# Side-chain changes in a minibinder against 15-hydroxyprostaglandin dehydrogenase

The target was 15-hydroxyprostaglandin dehydrogenase [NAD(+)].

Target sequence: MHVNGKVALVTGGAQGIGRAFVQALLGKGAKVALLDRNSEAGQESKAALDEQFEAQRTLFIQCDVTEQEQLKGAFKKVIEHFGRLDIVVNNAGVNNEKDWESTIQINLTSVIRGTYLGLEYMRKGNGGDGGVIINISSLAGLMPAAFQPVYCATKHGVIGFTRSIALAANMENYGVRLNTICPGFVNTPILQSIDKEENMGQYYSYKDEIKNMMQFYGVMDPSIIAEGLITIIEDDTLNGEVMKITASQGIHFQQYGQTPFTSSKR

Starting binder sequence: SRRRVKRAIDRLFDVLRQANAVHKRLARGPSPADQAEFDRLLREAQELLDYLQRHARGKAVIYVEALAHFLEDLPNMDAERRAR

The two are predicted to dock like this:
């Protein structure tokens, strides 16, 4: 998909990786709605982006993605304001093992809801023009980690859901591609959560081991993850893919078994 | 021993860094010497990982799962797969 002139919705768009997604999409000529529960951070981000771009190309919507009516209302506002929806980035997420029920609702349930809302407006056969949905997981969605079992569960669930719905979208000819991004360590507020017992719960004693793994993998600027987002959007061959991004290994894709169909064609 | 486990972890980090660097060179072009070095580094990394899977205890176990994933991932990062 060519990004210029398209309309994107980004959850958790005021800070961290989400803010870098908004920046990159605007830089490619998109109009962008940034959703965030933090109104102060959202207003600050909009003001800064409007200085760099044009104010009519950004829309901030205060939204708690766990509140079903707020999320539904936010999607409706984007359509009313920009007239279309082409790109959805379900990026909102937290690391909080003490409040694990809320972690599930933010990291997994809201991604599922945002995906279905995106499909409702974007799919061909429902008045949409097609588009791309990108769901943000983690390397923790691909391996066990004893220090954040609920976070890992939610991020594994995002991958499983996205791969499944991508297959269904292709079979039903929705004209919507759905892919997952799995970042490694990124310099963001969520990475800083490992320093706080309230976020790690009983697993706080592992923080030094996590920091050693961060040193091994390297810590990325959020803009590197945004490059991966643009790659997925602009490559129409990517559907149901799981993109991994680390400082040490760059952009690469998770392999899911060998299919007999790959050996017969090329 | 706890000291032997720590040395194995430190060596595994180092071997995997080297393997990753060689893999990046191979992505830029084939080299029989680099391929042989890569294969040797992968074998050494696997031996260290096998040792750690048997002997790592306590907090050291954290490294085993993550480094196992990193090792499994390296052979799948060739230039052909990245081009798709």
């Amino acid at each position: 998909m060519h990004v210029n002139g398209k309309v994107a919705l980004v959850t958790g768009g005021a800070q961290g990786i989400g803010r870098a997604f908004v920046q990159a999409l605007l830089g490619k000529g998109a109009k962008v709605a940034l959703l965030d529960r933090n109104s102060e951070a959202g207003q600050e981000s909009k003001a800064a982006l409007d200085e760099q771009f044009e104010a009519q190309r950004t829309l901030f919507i205060q939204c708690d993605v766990t509140e079903q009516e707020q999320l539904k209302g936010a999607f409706k506002k984007v359509i009313e304001h920009f007239g279309r929806l082409d790109i959805v980035v379900n990026n909102a997420g937290v690391n909080n093992e003490k409040d694990w029920e809320s972690t599930i609702q933010i990291n997994l349930t809201s991604v599922i809801r945002g995906t279905y809302l995106g499909l409702e407006y974007m799919r061909k056969g429902n008045g949409g023009d097609g588009g791309v949905i990108i769901n943000i997981s983690s390397l923790a969605g691909l391996m066990p980690a004893a220090f954040q079992p609920v976070y890992c569960a939610t991020k594994h669930g995002v991958i499983g859901f996205t791969r499944s719905i991508a297959l269904a979208a292709n079979m039903e000819n929705y004209g919507v591609r759905l892919n997952t991004i799995c970042p490694g360590f990124v310099n963001t507020p969520i990475l800083q959560s490992i320093d706080k017992e309230e976020n790690m719960g009983q697993y706080y004693s592992y923080k030094d081991e996590i920091k050693n793994m961060m040193q091994f993998y390297g810590v990325m600027d959020p803009s590197i993850i945004a490059e991966g987002l643009i790659t997925i959007i602009e490559d129409d061959t990517l559907n149901g893919e799981v993109m991994k991004i680390t400082a040490s290994q760059g952009i690469h894709f998770q392999q899911y078994g060998q299919t007999p169909f790959t050996s017969s064609k090329r | 021993s706890r000291r032997r486990v720590k040395r194995a972890i430190d060596r595994l980090f180092d071997v995997l860094r080297q393997a990753n660097a060689v893999h990046k060179r191979l992505a830029r072009g084939p080299s029989p010497a680099d391929q042989a070095e890569f294969d040797r580094l992968l074998r050494e990394a696997q031996e260290l990982l096998d040792y750690l899977q048997r002997h790592a205890r306590g907090k050291a176990v954290i490294y085993v799962e993550a480094l196992a994933h990193f090792l499994e991932d390296l052979p799948n990062m060739d230039a052909e797969r990245r081009a798709r």

All structures and binding effects described here were inferred by computation, and none was observed experimentally.

## The central stretch of the binder's third helix

The first trial gave the binder methionine in place of Phe13, proline in place of Ala66 and aspartate in place of Asn76. Together they were predicted to boost binding, and the design became the running best. Pro66 kept alanine's contact with target Met213, reached Met143 and formed a backbone hydrogen bond to Tyr217. Met13, on the first helix, retained only target Phe216, while Asp76 made no lasting contact. The proline's fit between two methionines was a plausible source of the gain, although its effect was not isolated.

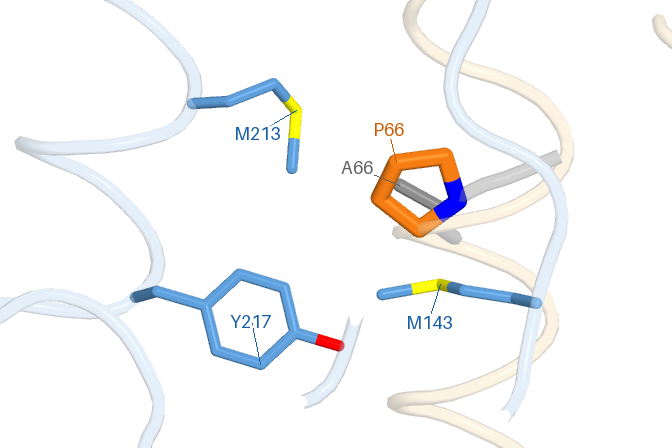
Proline in place of binder Ala66 near target Met143, Met213 and Tyr217, with the old side chain gray, the new one orange and the target's residues blue. The close-ups each come from a single predicted structure, whose polar contacts are dashed; the text goes by what most predictions agree on, which may be fewer bonds.

The second trial used valine in place of Ile62 and glutamine in place of His69. Predicted binding was essentially unchanged, and neither mutation was kept. Valine preserved the packing against target Tyr206 and Glu209 and added Ile210, whereas glutamine held Met143 but gave up Leu142.

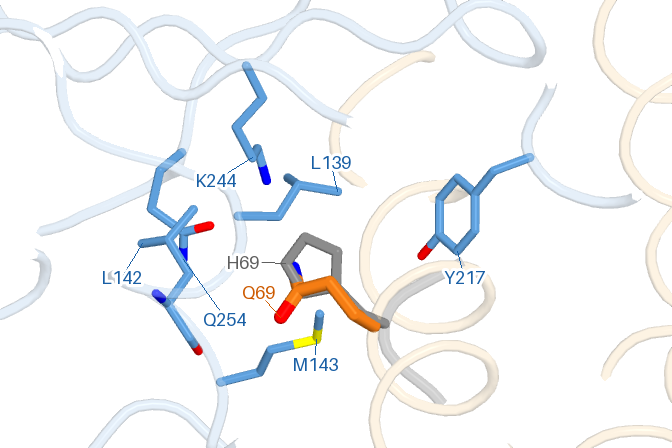
Glutamine in place of binder His69 near target Leu142 and Met143.

Isoleucine in place of Glu65 and alanine in place of Leu74, combined in the third trial, were predicted to destabilize the complex severely and were discarded. Glu65 had rested on target Pro144, and Leu74 had only grazed Gln249. The variant could not be placed reliably on the target, so contacts offered no explanation.

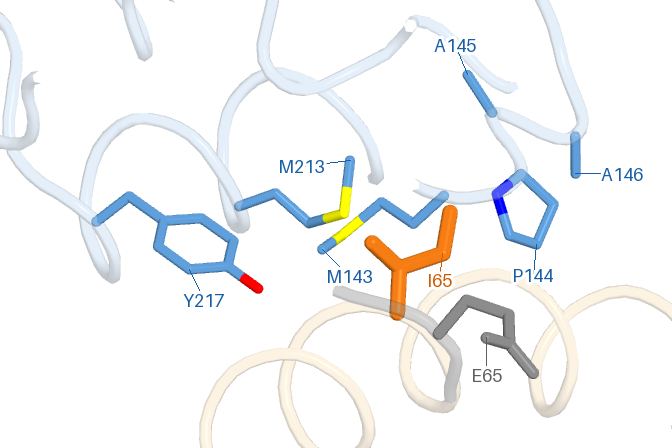
Isoleucine in place of binder Glu65 near target Met143, Pro144 and Ala145.

The fourth trial brought methionine in place of Ile62, proline in place of Glu65 and glutamine in place of Glu72. The computed effect was neutral, and the running best stood. Met62 and Pro65 met the same target residues as their predecessors, and Gln72 lost only a marginal contact with target Gln254. Packing on target Pro144 apparently did not require an acidic side chain.

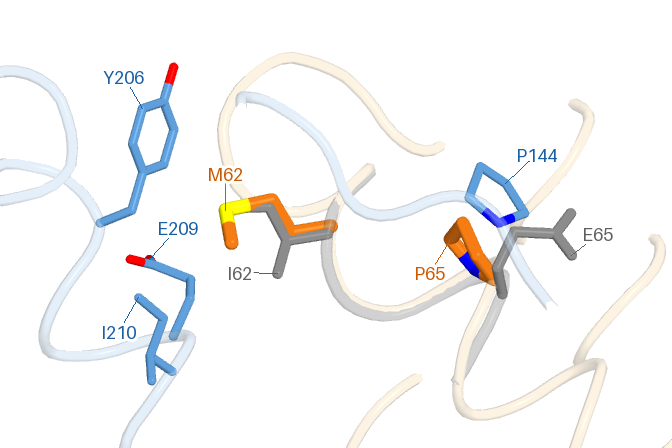
Methionine in place of binder Ile62 and proline in place of Glu65 near target Pro144, Tyr206 and Glu209.

In the fifth trial, methionine in place of Ile62 accompanied isoleucine in place of Pro75. This pair was computed to be favorable and entered the running best. The flexible methionine now reached target Phe147 and Ile210 as well as Tyr206 and Glu209. Position 75 made no lasting contact before or after, but nearby binder Asp76 gained target Gln255, and binder Met77 gained packing on Gln249 and His252. Since Met62 had been part of a neutral trial, removing a proline from the helix may also have contributed.

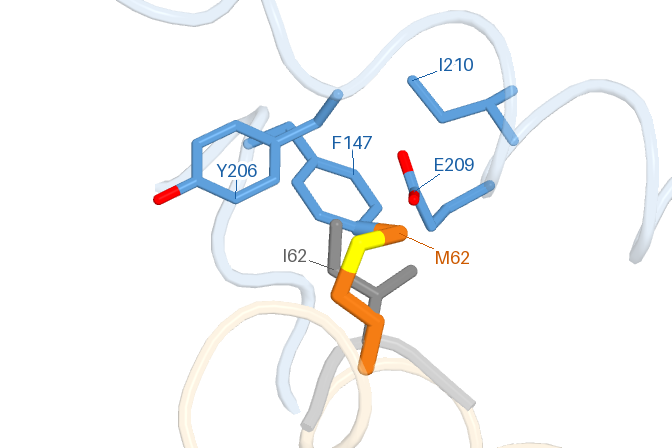
Methionine in place of binder Ile62 near target Phe147, Tyr206, Glu209 and Ile210.

## Position 62 and contacts along the third helix

The sixth trial combined arginine in place of Met62, isoleucine in place of Glu65 and isoleucine in place of His69. The result was expected to be a much weaker binder and was dropped. Arginine retained only target Phe147, and binder Lys59 lost its hydrogen bond to the backbone of target Ser205 and its packing on Glu209. Ile65 still met target Pro144, while Ile69 lost Leu142. A charge probably suited the largely hydrophobic site at position 62 poorly, although Ile65 had now appeared in two sharp declines.

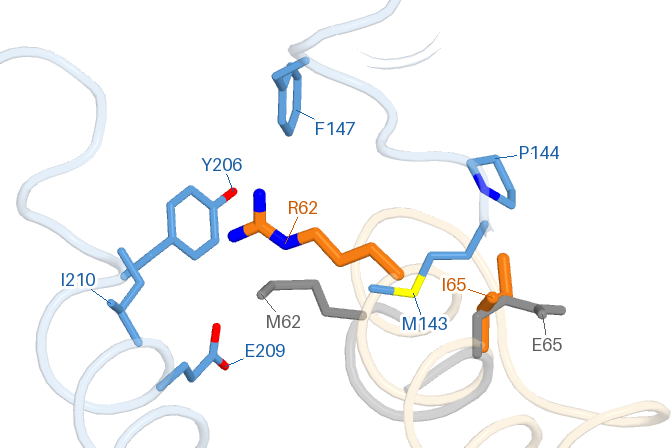
Arginine in place of binder Met62 and isoleucine in place of Glu65 near target Pro144, Phe147 and Tyr206.

Glycine in place of Met62 and glutamate in place of Asp73 made up the seventh trial. They were predicted to impair binding greatly and went no further. Glu73 preserved the salt bridge to target Lys244 and the hydrogen bond to His252, though binder Asp76 lost target Gln255. Glycine, which lacks a side chain and tends to loosen helices, barely reached target Phe147 and was the likelier cause.

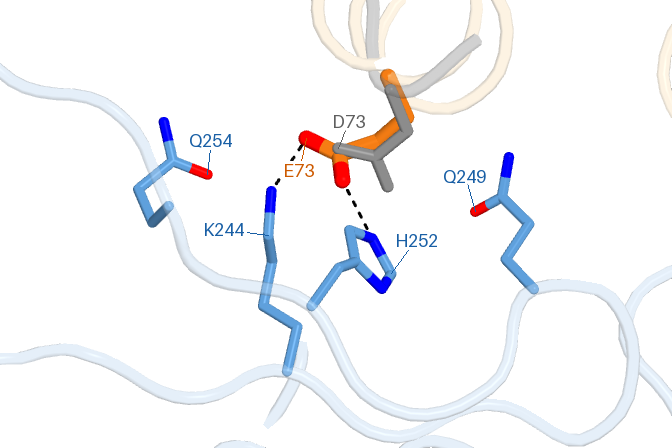
Glutamate in place of binder Asp73 near target Lys244 and His252.

The eighth trial placed leucine in place of Asn20 and serine in place of Tyr63. The pair was predicted to diminish binding and was set aside. Leu20 packed on target Ser248 and Gln249, but its side chain could not reproduce asparagine's hydrogen bond to the Ser248 backbone, and binder Lys24 lost its bond there too. Tyr63 had covered target Glu209, Asn212 and Met213 and hydrogen-bonded to Asn212, whereas serine merely brushed Met213. Either loss could have mattered.

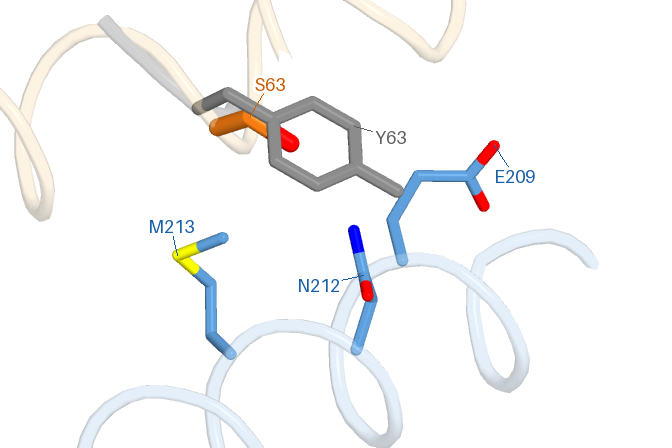
Serine in place of binder Tyr63 near target Glu209, Asn212 and Met213.

With lysine in place of Met62 and tyrosine in place of Leu74, the ninth trial was computed to be strongly unfavorable, and the running best remained. No dependable bound arrangement emerged, leaving no contacts to compare. The result echoed that with Arg62, but both substitutions of Leu74 had also coincided with an uncertain complex, so the cause was unresolved.

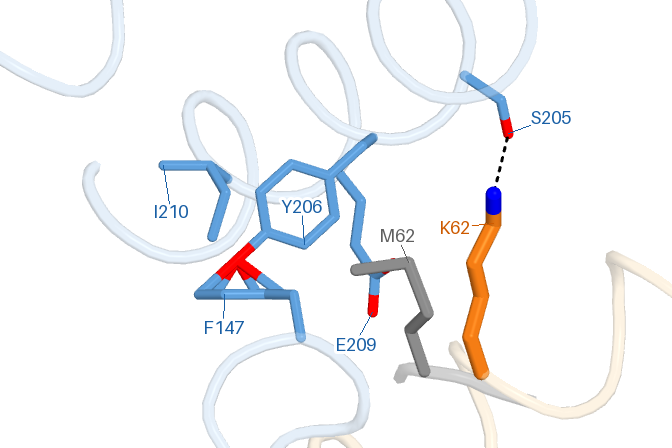
Lysine in place of binder Met62 near target Phe147, Tyr206, Glu209 and Ile210.

The tenth trial introduced arginine in place of Gln53, valine in place of Met62 and glutamine in place of Met77. Binding was predicted to stay about level, and none was retained. Position 53, on the second helix, remained out of steady contact. Val62 lost target Ile210 but held Phe147, Tyr206 and Glu209, and Gln77 lost Gln249 but held His252. A smaller hydrophobic residue again seemed adequate at position 62.

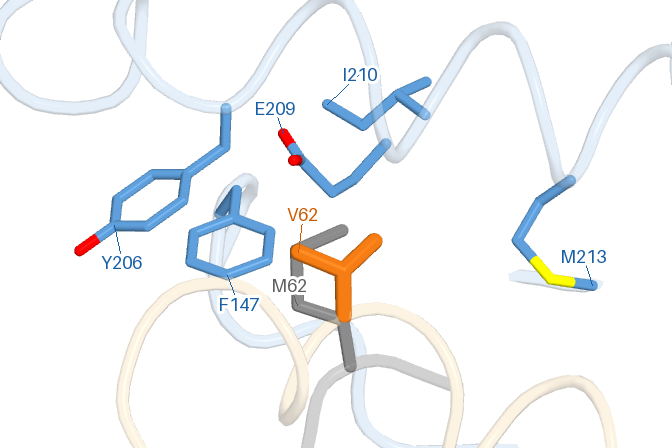
Valine in place of binder Met62 near target Phe147, Tyr206, Glu209 and Ile210.

## The face of the target helix from Glu209 to Phe216

Tryptophan in place of Tyr63, alanine in place of Glu65 and serine in place of Asp73 formed the eleventh trial. They made little computed difference and were not adopted. Tryptophan still covered target Asn212 and Met213, with its hydrogen bond going to Glu209 instead of Asn212. Alanine still rested on target Pro144. Serine replaced the salt bridge to target Lys244 with a hydrogen bond and lost His252, suggesting that the charge was dispensable in this combination.

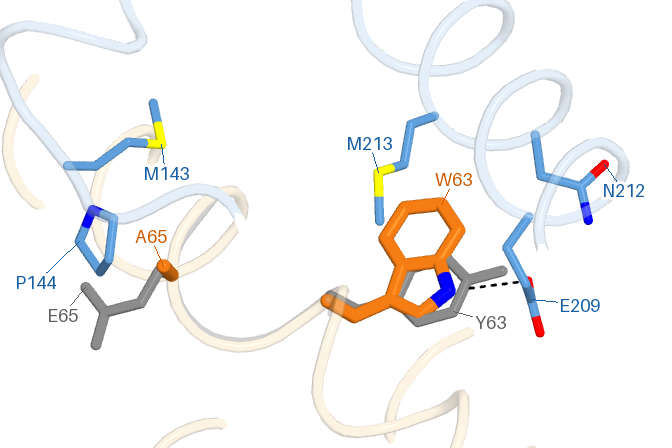
Tryptophan in place of binder Tyr63 and alanine in place of Glu65 near target Pro144, Glu209, Asn212 and Met213.

The twelfth trial paired glutamine in place of Met62 with lysine in place of Tyr63. This design was expected to be a weaker binder and was not carried forward. Gln62 gained a hydrogen bond to the backbone of target Ala146 but lost Tyr206 and Ile210. Lys63 kept target Asn212 and Met213 but lost Glu209. The added hydrogen bond apparently did not make up for the lost packing.

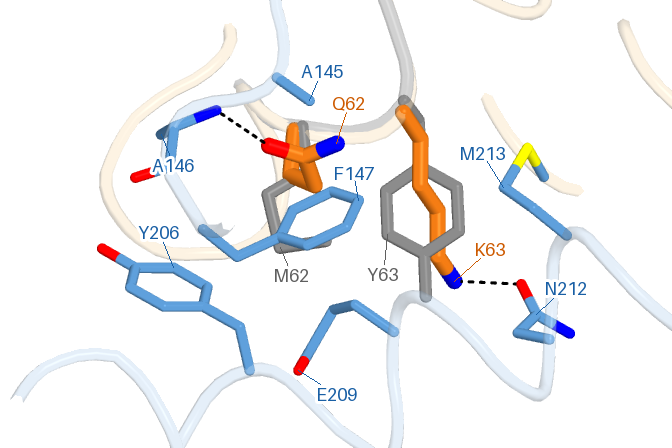
Glutamine in place of binder Met62 and lysine in place of Tyr63 near target Ala146, Tyr206, Glu209 and Asn212.

The thirteenth trial used leucine in place of Lys59, histidine in place of Tyr63 and phenylalanine in place of Met77. The predicted stability of the complex hardly moved, leaving the running best intact. Leucine gave up the hydrogen bond to target Ser205 but still packed on Tyr206 and Glu209. Histidine, another ring capable of hydrogen bonding, kept the bond to target Asn212 and the packing on Glu209 and Met213. Phe77 met target Gln249 and His252, as methionine had.

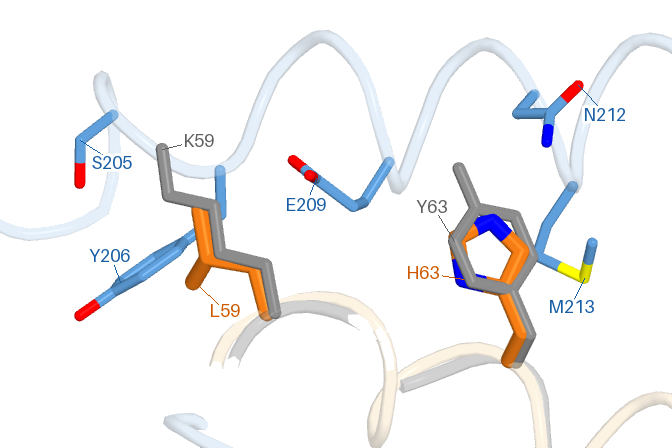
Histidine in place of binder Tyr63 and leucine in place of Lys59 near target Ser205, Tyr206, Glu209 and Asn212.

In the fourteenth trial, glycine in place of Leu16 joined leucine in place of Lys59. The mutations were predicted to destabilize the complex and were dropped. Leu59 behaved as before, whereas Gly16 abandoned target Phe216. Because Leu59 had been tolerated in other company, lost hydrophobic contact or a loosened first helix at position 16 was the more probable explanation.

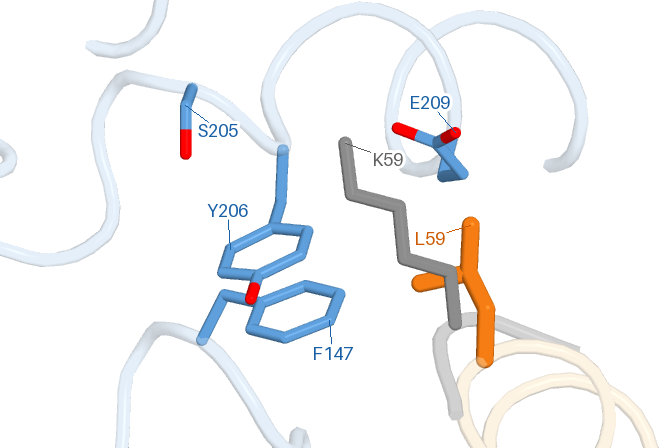
Leucine in place of binder Lys59 near target Ser205, Tyr206 and Glu209.

The fifteenth trial combined phenylalanine in place of Met62 with proline in place of Glu65. These were predicted to improve binding and became part of the running best. The aromatic ring exchanged target Phe147 for Met213 while keeping Tyr206, Glu209 and Ile210. Pro65 stayed on target Pro144, and binder Glu80 lost a hydrogen bond to target Gln255. Pro65 had earlier appeared in a neutral trial, which pointed toward the phenylalanine without isolating it.

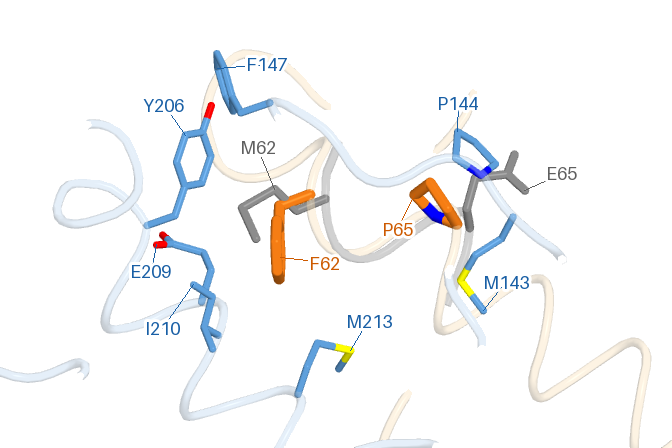
Phenylalanine in place of binder Met62 and proline in place of Glu65 near target Pro144, Tyr206, Ile210 and Met213.

## The interface as a whole

The best design overall came from the fifteenth trial and differed from the start by Met13, Phe62, Pro65, Pro66, Ile75 and Asp76. It was expected to be a much stronger binder, and its interface was modelled with confidence.

Final binder sequence: SRRRVKRAIDRLMDVLRQANAVHKRLARGPSPADQAEFDRLLREAQELLDYLQRHARGKAVFYVPPLAHFLEDLIDMDAERRAR

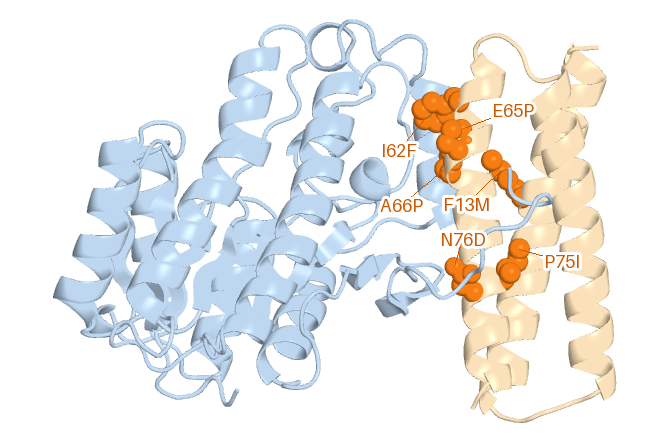
The whole final complex, with the target pale blue, the binder pale orange and side chains that differ from the start shown as orange spheres.

The predictions favored hydrophobic coverage of the target helix bearing Ile210, Met213 and Phe216. Binder position 62 accepted valine, isoleucine or methionine, with phenylalanine in the best design, and position 63 suited a hydrogen-bonding ring. Binder Met13, Leu16, Leu67 and Phe70 covered target Phe216, while prolines at 65 and 66 fitted against the loop containing target Met143 and Pro144. At the polar margin, binder Asn20 and Lys24 bonded to the target Ser248 backbone, and Asp73 paired with target Lys244, although serine was tolerated there. Binder positions 59 and 77 also allowed some variation.

The predictions disfavored designs with glycine, glutamine or a positive charge at binder position 62, serine or lysine at 63, glycine at 16, leucine at 20, isoleucine at 65, or alanine or tyrosine at 74. Each was tested alongside other mutations, so these cautions rested on combinations rather than isolated effects.